# A nanobody interface with the toxin HicA

The starting design is a nanobody of 113 residues set against the toxin HicA from Campylobacterales, with its CDR loops lying across a strand and a helix of the target.

Target sequence: MASKDKLLKRIQNNPKAVSFADLQKLLEYNGFVLDRVKGSHHTFYKGDITFTIPYRKPVKEIYVKIALKFIQGDNQ

Starting design: QVQLVESGGGLVQPGRSLRLSCAASGYTSSIYYDAWYRQAPGKQRELVASIIIYTSPDYADSVKGRFTISRDNGKNTVYLQMNSLKPEDTAVYYCNVNAEDYWGQGTQVTVSS

Predicted complex (target, then binder):
Amino acid sequence: MASKDKLLKRIQNNPKAVSFADLQKLLEYNGFVLDRVKGSHHTFYKGDITFTIPYRKPVKEIYVKIALKFIQGDNQ
Amino acid sequence: QVQLVESGGGLVQPGRSLRLSCAASGYTSSIYYDAWYRQAPGKQRELVASIIIYTSPDYADSVKGRFTISRDNGKNTVYLQMNSLKPEDTAVYYCNVNAEDYWGQGTQVTVSS
Repeated sequence: MASKDKLLKRIQNNPKAVSFADLQKLLEYNGFVLDRVKGSHHTFYKGDITFTIPYRKPVKEIYVKIALKFIQGDNQ
Repeated sequence: QVQLVESGGGLVQPGRSLRLSCAASGYTSSIYYDAWYRQAPGKQRELVASIIIYTSPDYADSVKGRFTISRDNGKNTVYLQMNSLKPEDTAVYYCNVNAEDYWGQGTQVTVSS
């Protein structure tokens, strides 16, 4: 199983306990690029989408769920 | 600075409909997530409906089939169509954009005989 597939499965199984580093890796594996950081706010982009995630330990679950939707769409 | 103004609430009888609106301003980036929350007195704010750009809307089980979230990109406005209203839908309704910690005053919905 590829490491990006293991990461995705881990995040899906426990979206309330996701580190910022793991969420960033997941986003980057799926074509998002870190554009800028302002304070705690990390802004990623892919095509026309910009997605800003505040750094937190752990990341708020809502941002994890949004990221999963961008990556998987409706086919979770 | 993001500002959110909810409107469209009111007092209605059970079984009736209301359409809520949320006017959003002050964005410097694209909007990718819209949500409606509600809060009854003495209860925690709960998610009612949400939509992530390019995906199907999600709804709380208690409102599925009755409520519809939609968005007008040209007006930067998100809507909540609420059909077949029930007394348990009574709450202050709040919109949220991009999951940020900005909240308006909300709009009161009261469903009572």

Residues are numbered sequentially along each chain, without an antibody numbering scheme. All structures and outcomes here are computed, and no affinity has been measured.

In CDR1, the binder's Tyr32 lies against target Thr50, Phe51, Ile66 and Phe70 and hydrogen-bonds to the backbone of target Thr52, while its neighbour Tyr33 covers target Ile62 and Ile66. In CDR2, Ile52, Ile53 and Thr55 rest on the target helix around Lys69 and Phe70, and Tyr54 touches target Ile49. Binder Ser56 hydrogen-bonds to target Asp74, and binder Asp58 pairs with target Lys69. From CDR3, Ala99 meets target Ile62 and Tyr63, bonding to the latter through its backbone.

Each mutant is built on and compared with the working design, the best so far, and its replacements are kept only if it is predicted to improve on that design.

## CDR1 and CDR2 across the strand and helix

Ser30Arg/Tyr32Phe is expected to be a stronger binder and becomes the working design. Ser30 only grazed target Thr50, whereas the longer, positive arginine forms a salt bridge with target Asp48. Phe32, lacking the hydroxyl, gives up the bond to target Thr52 and settles against Ile49 and Phe51. Binder Ser29 gains a hydrogen bond to target Thr50, although some packing elsewhere is lost. The charge pair may contribute, but the two replacements cannot be separated.

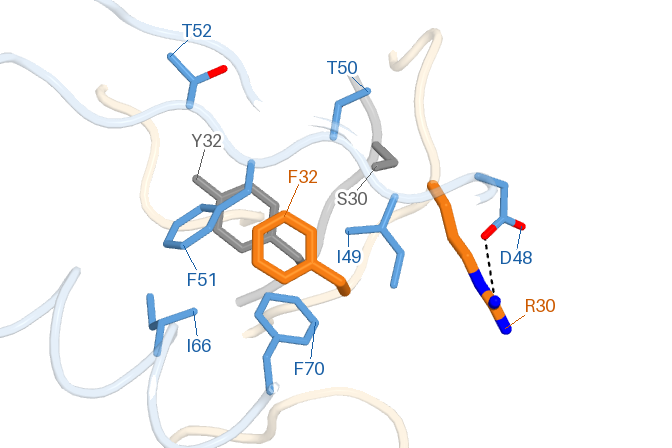
Ser30Arg and Tyr32Phe near target Asp48, Thr50 and Phe51, with old side chains in gray, new ones in orange and target residues in blue. In every panel, a dashed line is a polar contact in that particular model; the text counts only contacts that most of the models share.

With Arg30Ser/Asp58Leu, predicted affinity decreases sharply. The mutant removes the charges that paired with target Asp48 and Lys69, and no reliable binding arrangement emerges. Since the starting design accommodated Ser30, suspicion leans toward the loss of Asp58.

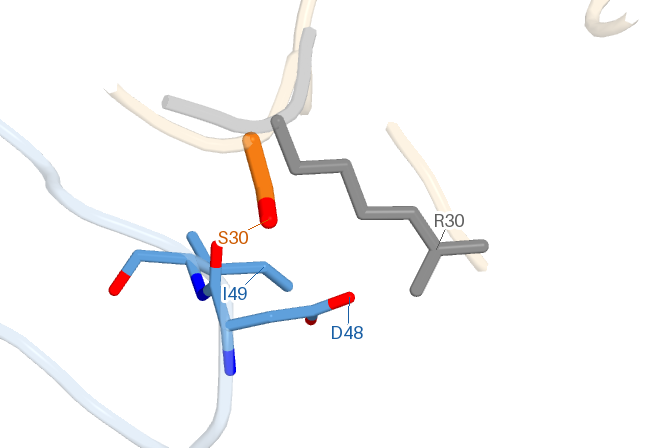
Arg30Ser near target Asp48 and Ile49, with the mutant laid onto the earlier pose.

Ser29Thr/Phe32Trp/Tyr33Arg/Asp58Asn is expected to be a much weaker binder. It enlarges the ring beside target Ile49 and Phe51, puts a charge where Tyr33 covered target Ile66, neutralizes the partner of target Lys69 and branches the residue bonded to target Thr50. Its position on the target is uncertain, and any of these changes could be responsible.

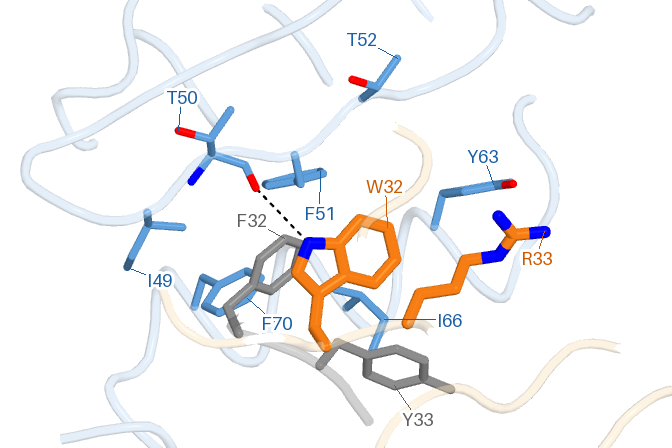
Phe32Trp and Tyr33Arg near target Phe51, Ile66 and Phe70.

Phe32Leu/Ser56Arg also brings a large decrease in predicted affinity. Leucine is hydrophobic but lacks the flat face that lay on target Ile49 and Phe51, and arginine is far bulkier than the serine bonded to target Lys69 and Asp74. No dependable pose shows which matters more.

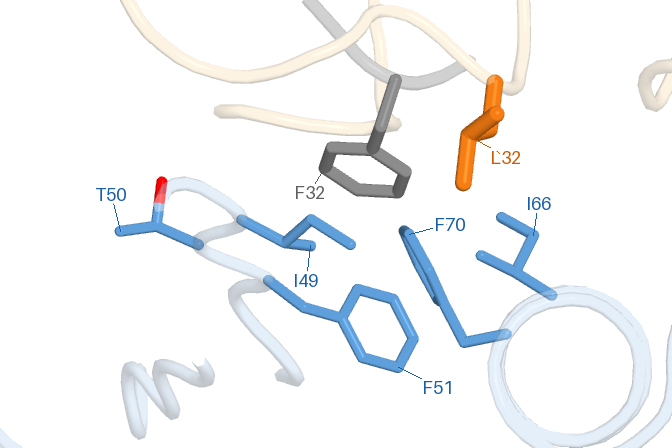
Phe32Leu near target Ile49, Phe51 and Phe70.

Tyr54Arg increases predicted affinity and is carried forward. The tyrosine had no lasting contact in the working design, whereas arginine forms a salt bridge with target Asp48 and lies along Ile49. The binder shifts: its Arg30 leaves target Asp48, its Ser29 loses the bond to target Thr50, and its Phe32 trades target Ile49 for Thr52, Tyr63 and Ile66. The gain belongs to this single replacement, probably through both the charge pair and the reseated ring.

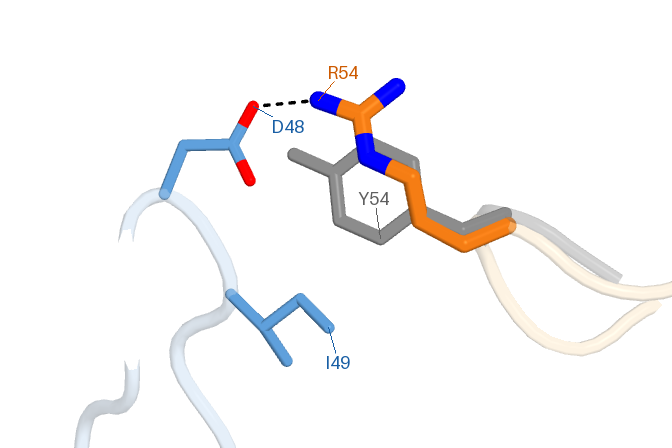
Tyr54Arg beside target Asp48 and Ile49, with the old binder laid onto the new pose.

## The hydrophobic centre and its borders

For Phe32Pro/Ile52Leu/Thr55Val/Ala99Gly, predicted affinity decreases steeply, and the binder cannot be placed with confidence. Proline removes the central ring, leucine reshapes the side chain on target Ile66, Lys69 and Phe70, and glycine deletes the methyl group beside target Ile62 and Tyr63. Thr55 made little contact, so the other changes seem likelier causes.

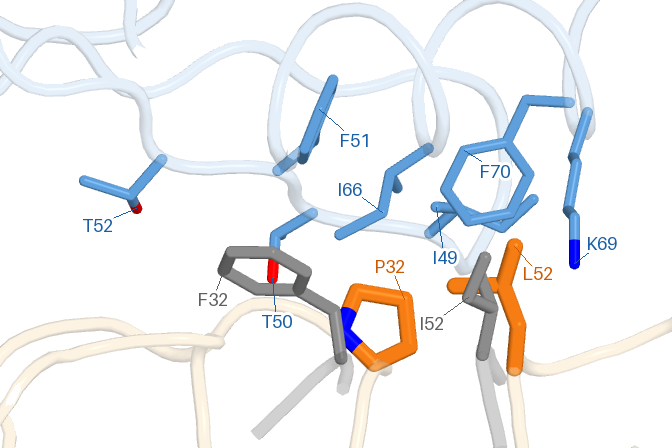
Phe32Pro and Ile52Leu near target Phe51, Ile66, Lys69 and Phe70.

A much weaker binder is expected from Arg30Ser/Tyr33Thr. Arg30 by now rests on target Thr50, and Tyr33 spans target Ile62 and Ile66. Threonine is probably too short to cover that pair, although no trustworthy pose is available to confirm it.

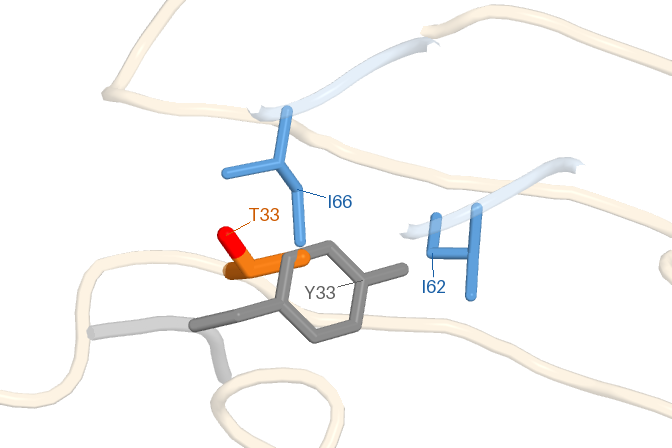
Tyr33Thr beside target Ile62 and Ile66.

Arg30Thr/Phe32Trp greatly decreases predicted affinity and leaves the binding mode unresolved. The larger tryptophan may not fit where phenylalanine sat among target Phe51, Thr52, Tyr63 and Ile66, but the branched threonine facing target Thr50 could share the blame.

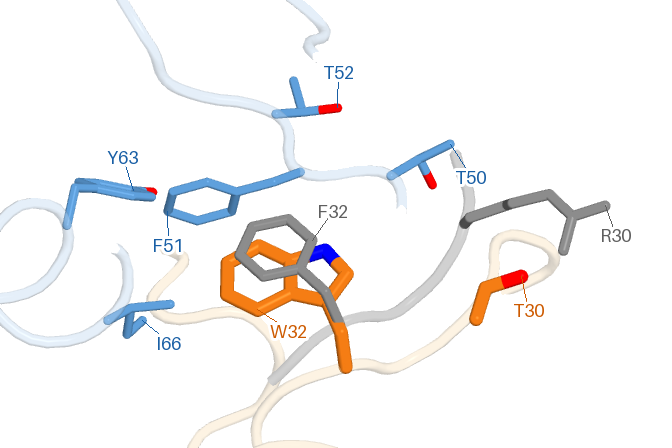
Arg30Thr and Phe32Trp near target Thr50, Phe51, Tyr63 and Ile66.

Tyr33Ile/Ala99Ile is expected to be a far weaker binder, again without a settled pose. Both original residues touched target Ile62, and both replacements are hydrophobic. Shape may therefore be the difficulty, since one site loses a broad ring and the other gains bulk beside a backbone bond to target Tyr63.

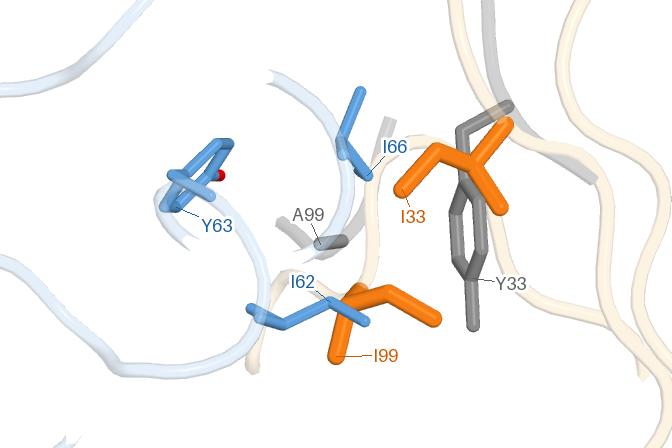
Tyr33Ile and Ala99Ile near target Ile62, Tyr63 and Ile66, with the mutant laid onto the earlier pose.

Predicted affinity decreases with Arg30Gly/Arg54Ser. Neither small residue keeps a steady hold on the target, so the packing on its Thr50 and Ile49 disappears along with the salt bridge to Asp48. The decrease is milder than the preceding ones, perhaps because the central side chains are retained.

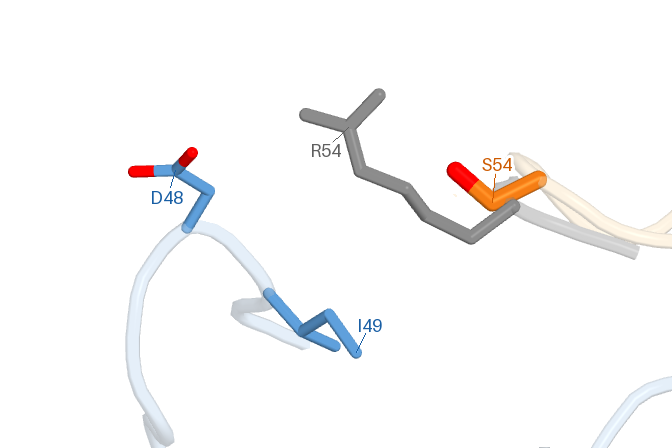
Arg54Ser beside target Asp48 and Ile49.

Phe32Trp/Arg54Val produces a large decrease in predicted affinity, and no convincing complex is found. Valine cannot pair with target Asp48, while tryptophan may crowd the space beside target Phe51. The preceding mutant also lost that salt bridge at less cost, which points tentatively to the tryptophan.

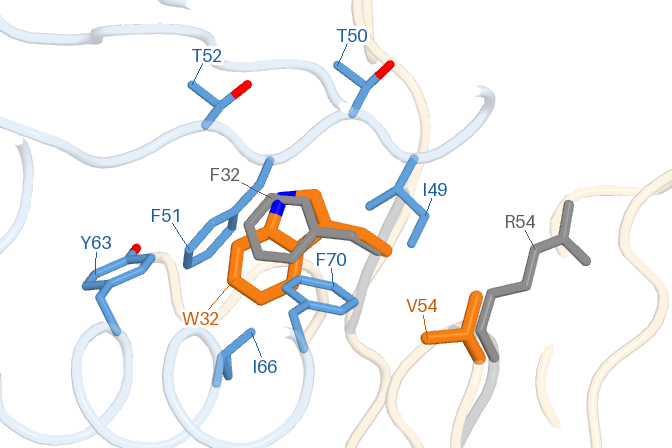
Phe32Trp and Arg54Val near target Ile49, Phe51 and Ile66, with the mutant laid onto the earlier pose.

Although chemically modest, Ile52Leu/Ile53Thr is expected to be a much weaker binder. Both isoleucines lay against target Phe70, with Ile52 also reaching target Ile66 and Lys69. Moving a branch and adding a hydroxyl may spoil a close nonpolar fit, but the mutant's contacts cannot be established.

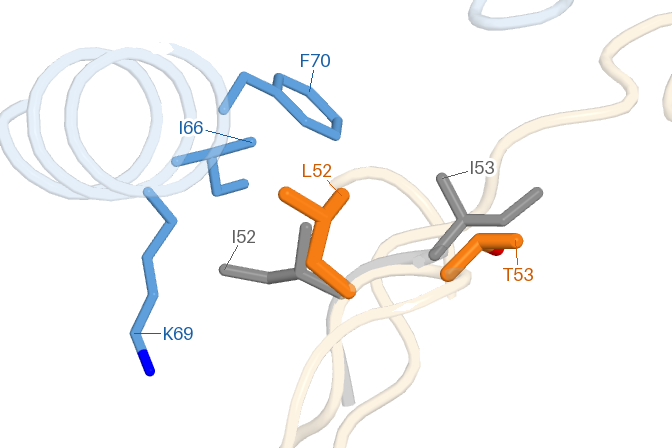
Ile52Leu and Ile53Thr near target Ile66, Lys69 and Phe70, with the mutant laid onto the earlier pose.

With Phe32Val/Asp58Glu, predicted affinity decreases markedly. Valine touches only target Phe70, abandoning Phe51, Thr52, Tyr63 and Ile66. Glutamate keeps the negative charge but not the salt bridge to target Lys69, and binder Glu100 loses a hydrogen bond to target His41. Preserving hydrophobicity and charge seems insufficient when the geometry changes.

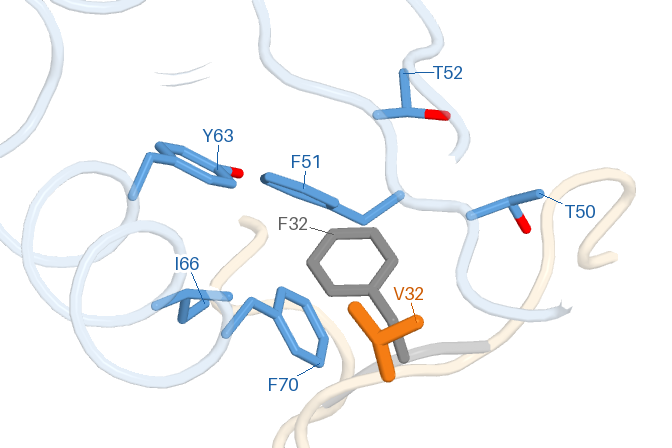
Phe32Val near target Phe51, Tyr63, Ile66 and Phe70.

Phe32Leu/Tyr33Ser/Ile52Phe/Ile53Asp is expected to be a far weaker binder, and it docks differently. Leu32 leaves the target strand for Ile66, Lys69 and Phe70, while Ser33 scarcely reaches the helix. Phe52 spreads over target Ile62, Lys65, Ile66 and Lys69, and Asp53 exchanges packing on target Phe70 for a salt bridge with Lys69. These new contacts apparently cannot make up for the original arrangement.

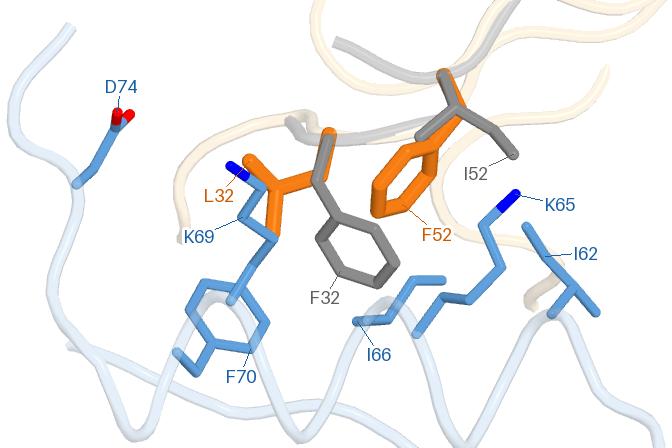
Phe32Leu and Ile52Phe near target Ile62, Lys65, Ile66, Lys69 and Phe70, with the old binder laid onto the new pose.

Arg30Thr/Ala99Val sharply decreases predicted affinity. Threonine only brushes target Thr50. Valine still touches target Ile62 and Tyr63, but the backbone bonds from binder positions 98 and 99 to Tyr63 vanish, as does the contact of binder Phe32 with that residue. The extra bulk plausibly holds CDR3 away from the helix.

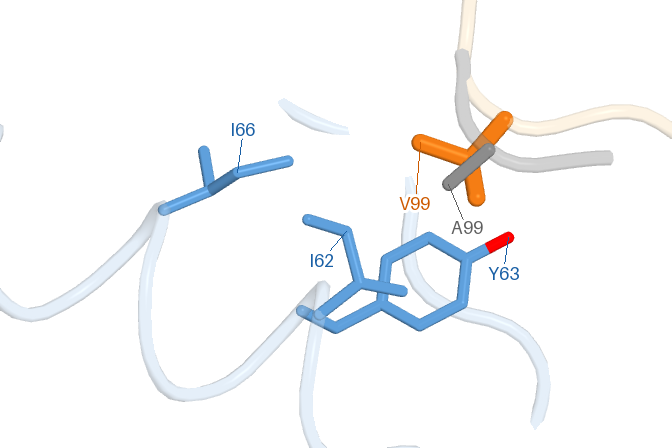
Ala99Val beside target Ile62, Tyr63 and Ile66.

Phe32Leu/Tyr33Phe likewise gives a large decrease in predicted affinity, with no well-defined pose. Position 33 keeps a ring of the kind that covered target Ile62 and Ile66, so losing the ring beside target Phe51 is the more obvious suspect. A role for the missing hydroxyl cannot be excluded.

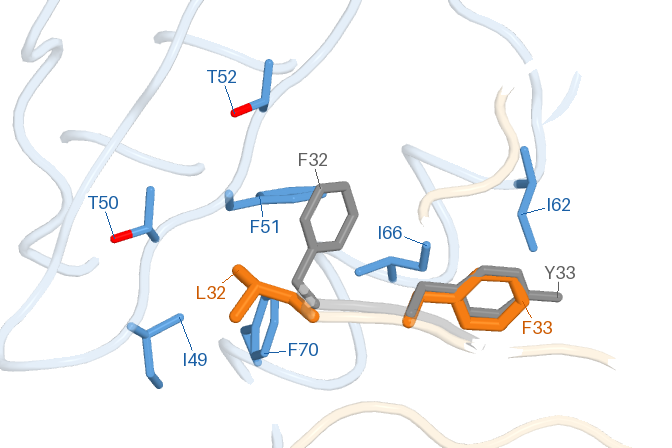
Phe32Leu and Tyr33Phe near target Phe51, Ile62 and Ile66, with the mutant laid onto the earlier pose.

## The target's sheet and the rim of the interface

Ser29Phe/Arg30Pro is expected to be a stronger binder, and both replacements are kept. Ser29 had no persistent contact, whereas phenylalanine lies against target Lys38, His41 and Thr52. Proline maintains the packing on target Thr50, and binder Ala99 gains a backbone bond to target Lys60. Covering more of the sheet is a plausible source of the gain, though proline may also help by stiffening the loop.

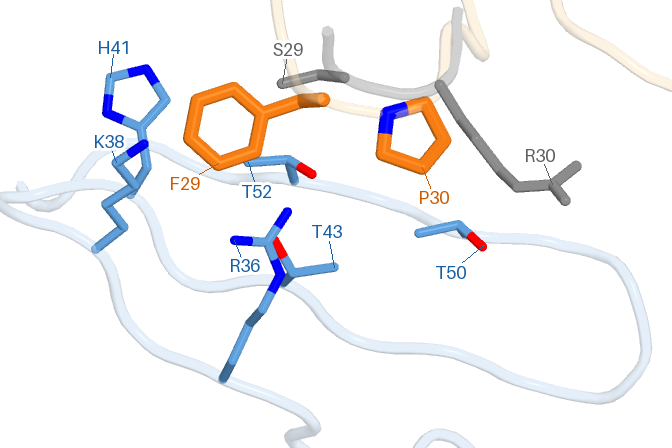
Ser29Phe and Arg30Pro near target Lys38, His41, Thr50 and Thr52.

Predicted affinity increases with Thr28Glu/Pro30Ser, which becomes the working design. Thr28 only skimmed target Arg36 and Lys38, while the negative glutamate forms a salt bridge with Lys38 as binder Phe29 lets go of it. Serine still touches target Thr50, so the charge pair is the likelier explanation.

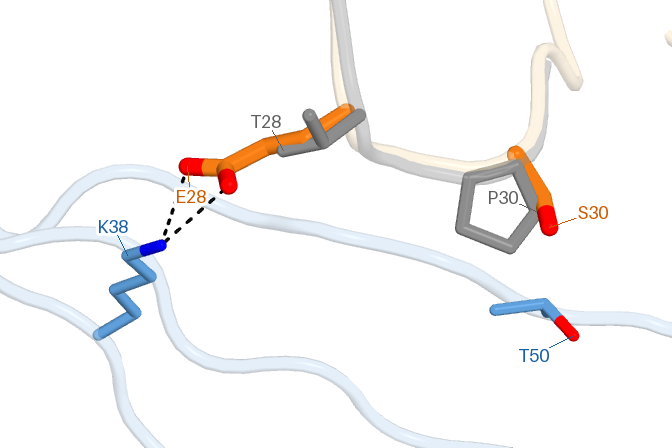
Thr28Glu and Pro30Ser beside target Lys38 and Thr50.

Phe32Tyr/Arg54Tyr/Thr55Val/Ser56Gly increases predicted affinity and is adopted. Tyr32 restores the hydrogen bond to the backbone of target Thr52 and trades target Tyr63 for Phe70. Tyr54 lies on target Asp48 and Ile49 without a salt bridge. Val55 packs against target Lys69 and Phe70, where threonine made little contact, and Gly56 gives up the bonds to target Asp74. The new bond and packing may outweigh the polar losses, but no single replacement can be credited.

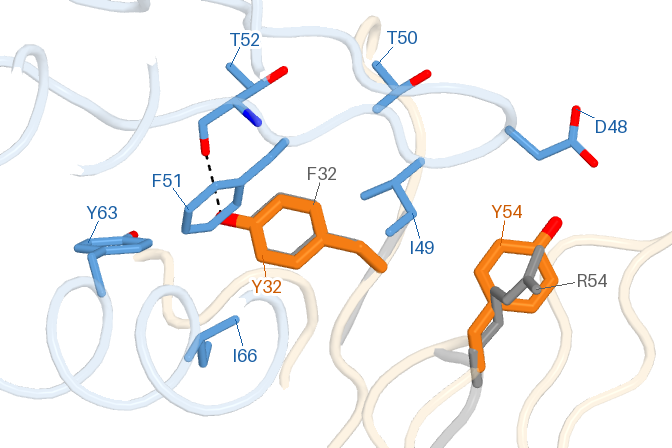
Phe32Tyr and Arg54Tyr near target Asp48, Ile49, Phe51, Thr52 and Ile66.

## What the predictions favor against HicA

This last mutant is the best design overall. It is expected to be a much stronger binder than the starting design, and its interface is modelled with confidence. Because positions 30, 32 and 54 have reverted, it differs from the start only by Thr28Glu/Ser29Phe/Thr55Val/Ser56Gly.

Final design: QVQLVESGGGLVQPGRSLRLSCAASGYEFSIYYDAWYRQAPGKQRELVASIIIYVGPDYADSVKGRFTISRDNGKNTVYLQMNSLKPEDTAVYYCNVNAEDYWGQGTQVTVSS

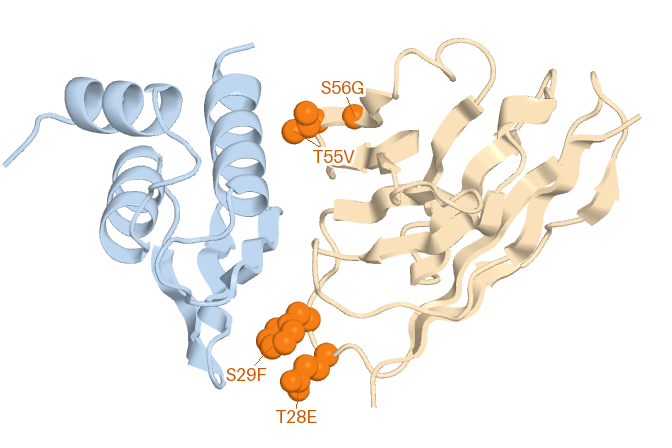
The final complex, with the target in pale blue, the binder in pale orange and side chains that differ from the start as orange spheres.

The predictions favor a binder centred on target Phe51, Ile62, Ile66 and Phe70. They favor tyrosine or phenylalanine at binder position 32, tyrosine at 33, isoleucines at 52 and 53, and a small alanine at 99 that lets the CDR3 backbone approach target Lys60 and Tyr63.

Around that centre, the favored designs place an acid at 28 for target Lys38, a ring at 29 over target His41 and Thr52, and valine at 55 against target Lys69 and Phe70. Position 54 suits arginine or tyrosine, both long enough to reach target Asp48 and Ile49, while position 30 accepts serine, arginine or proline. Asp58 is worth retaining, since every mutant that changes it fares much worse, although its salt bridge is not among the final contacts.

The changes to avoid are tryptophan or a nonaromatic residue at 32, loss of Tyr33, reshaping of Ile52 and Ile53, and added bulk at 99. All were tried alongside other replacements, so these cautions remain inferences from the predicted behaviour of whole mutants.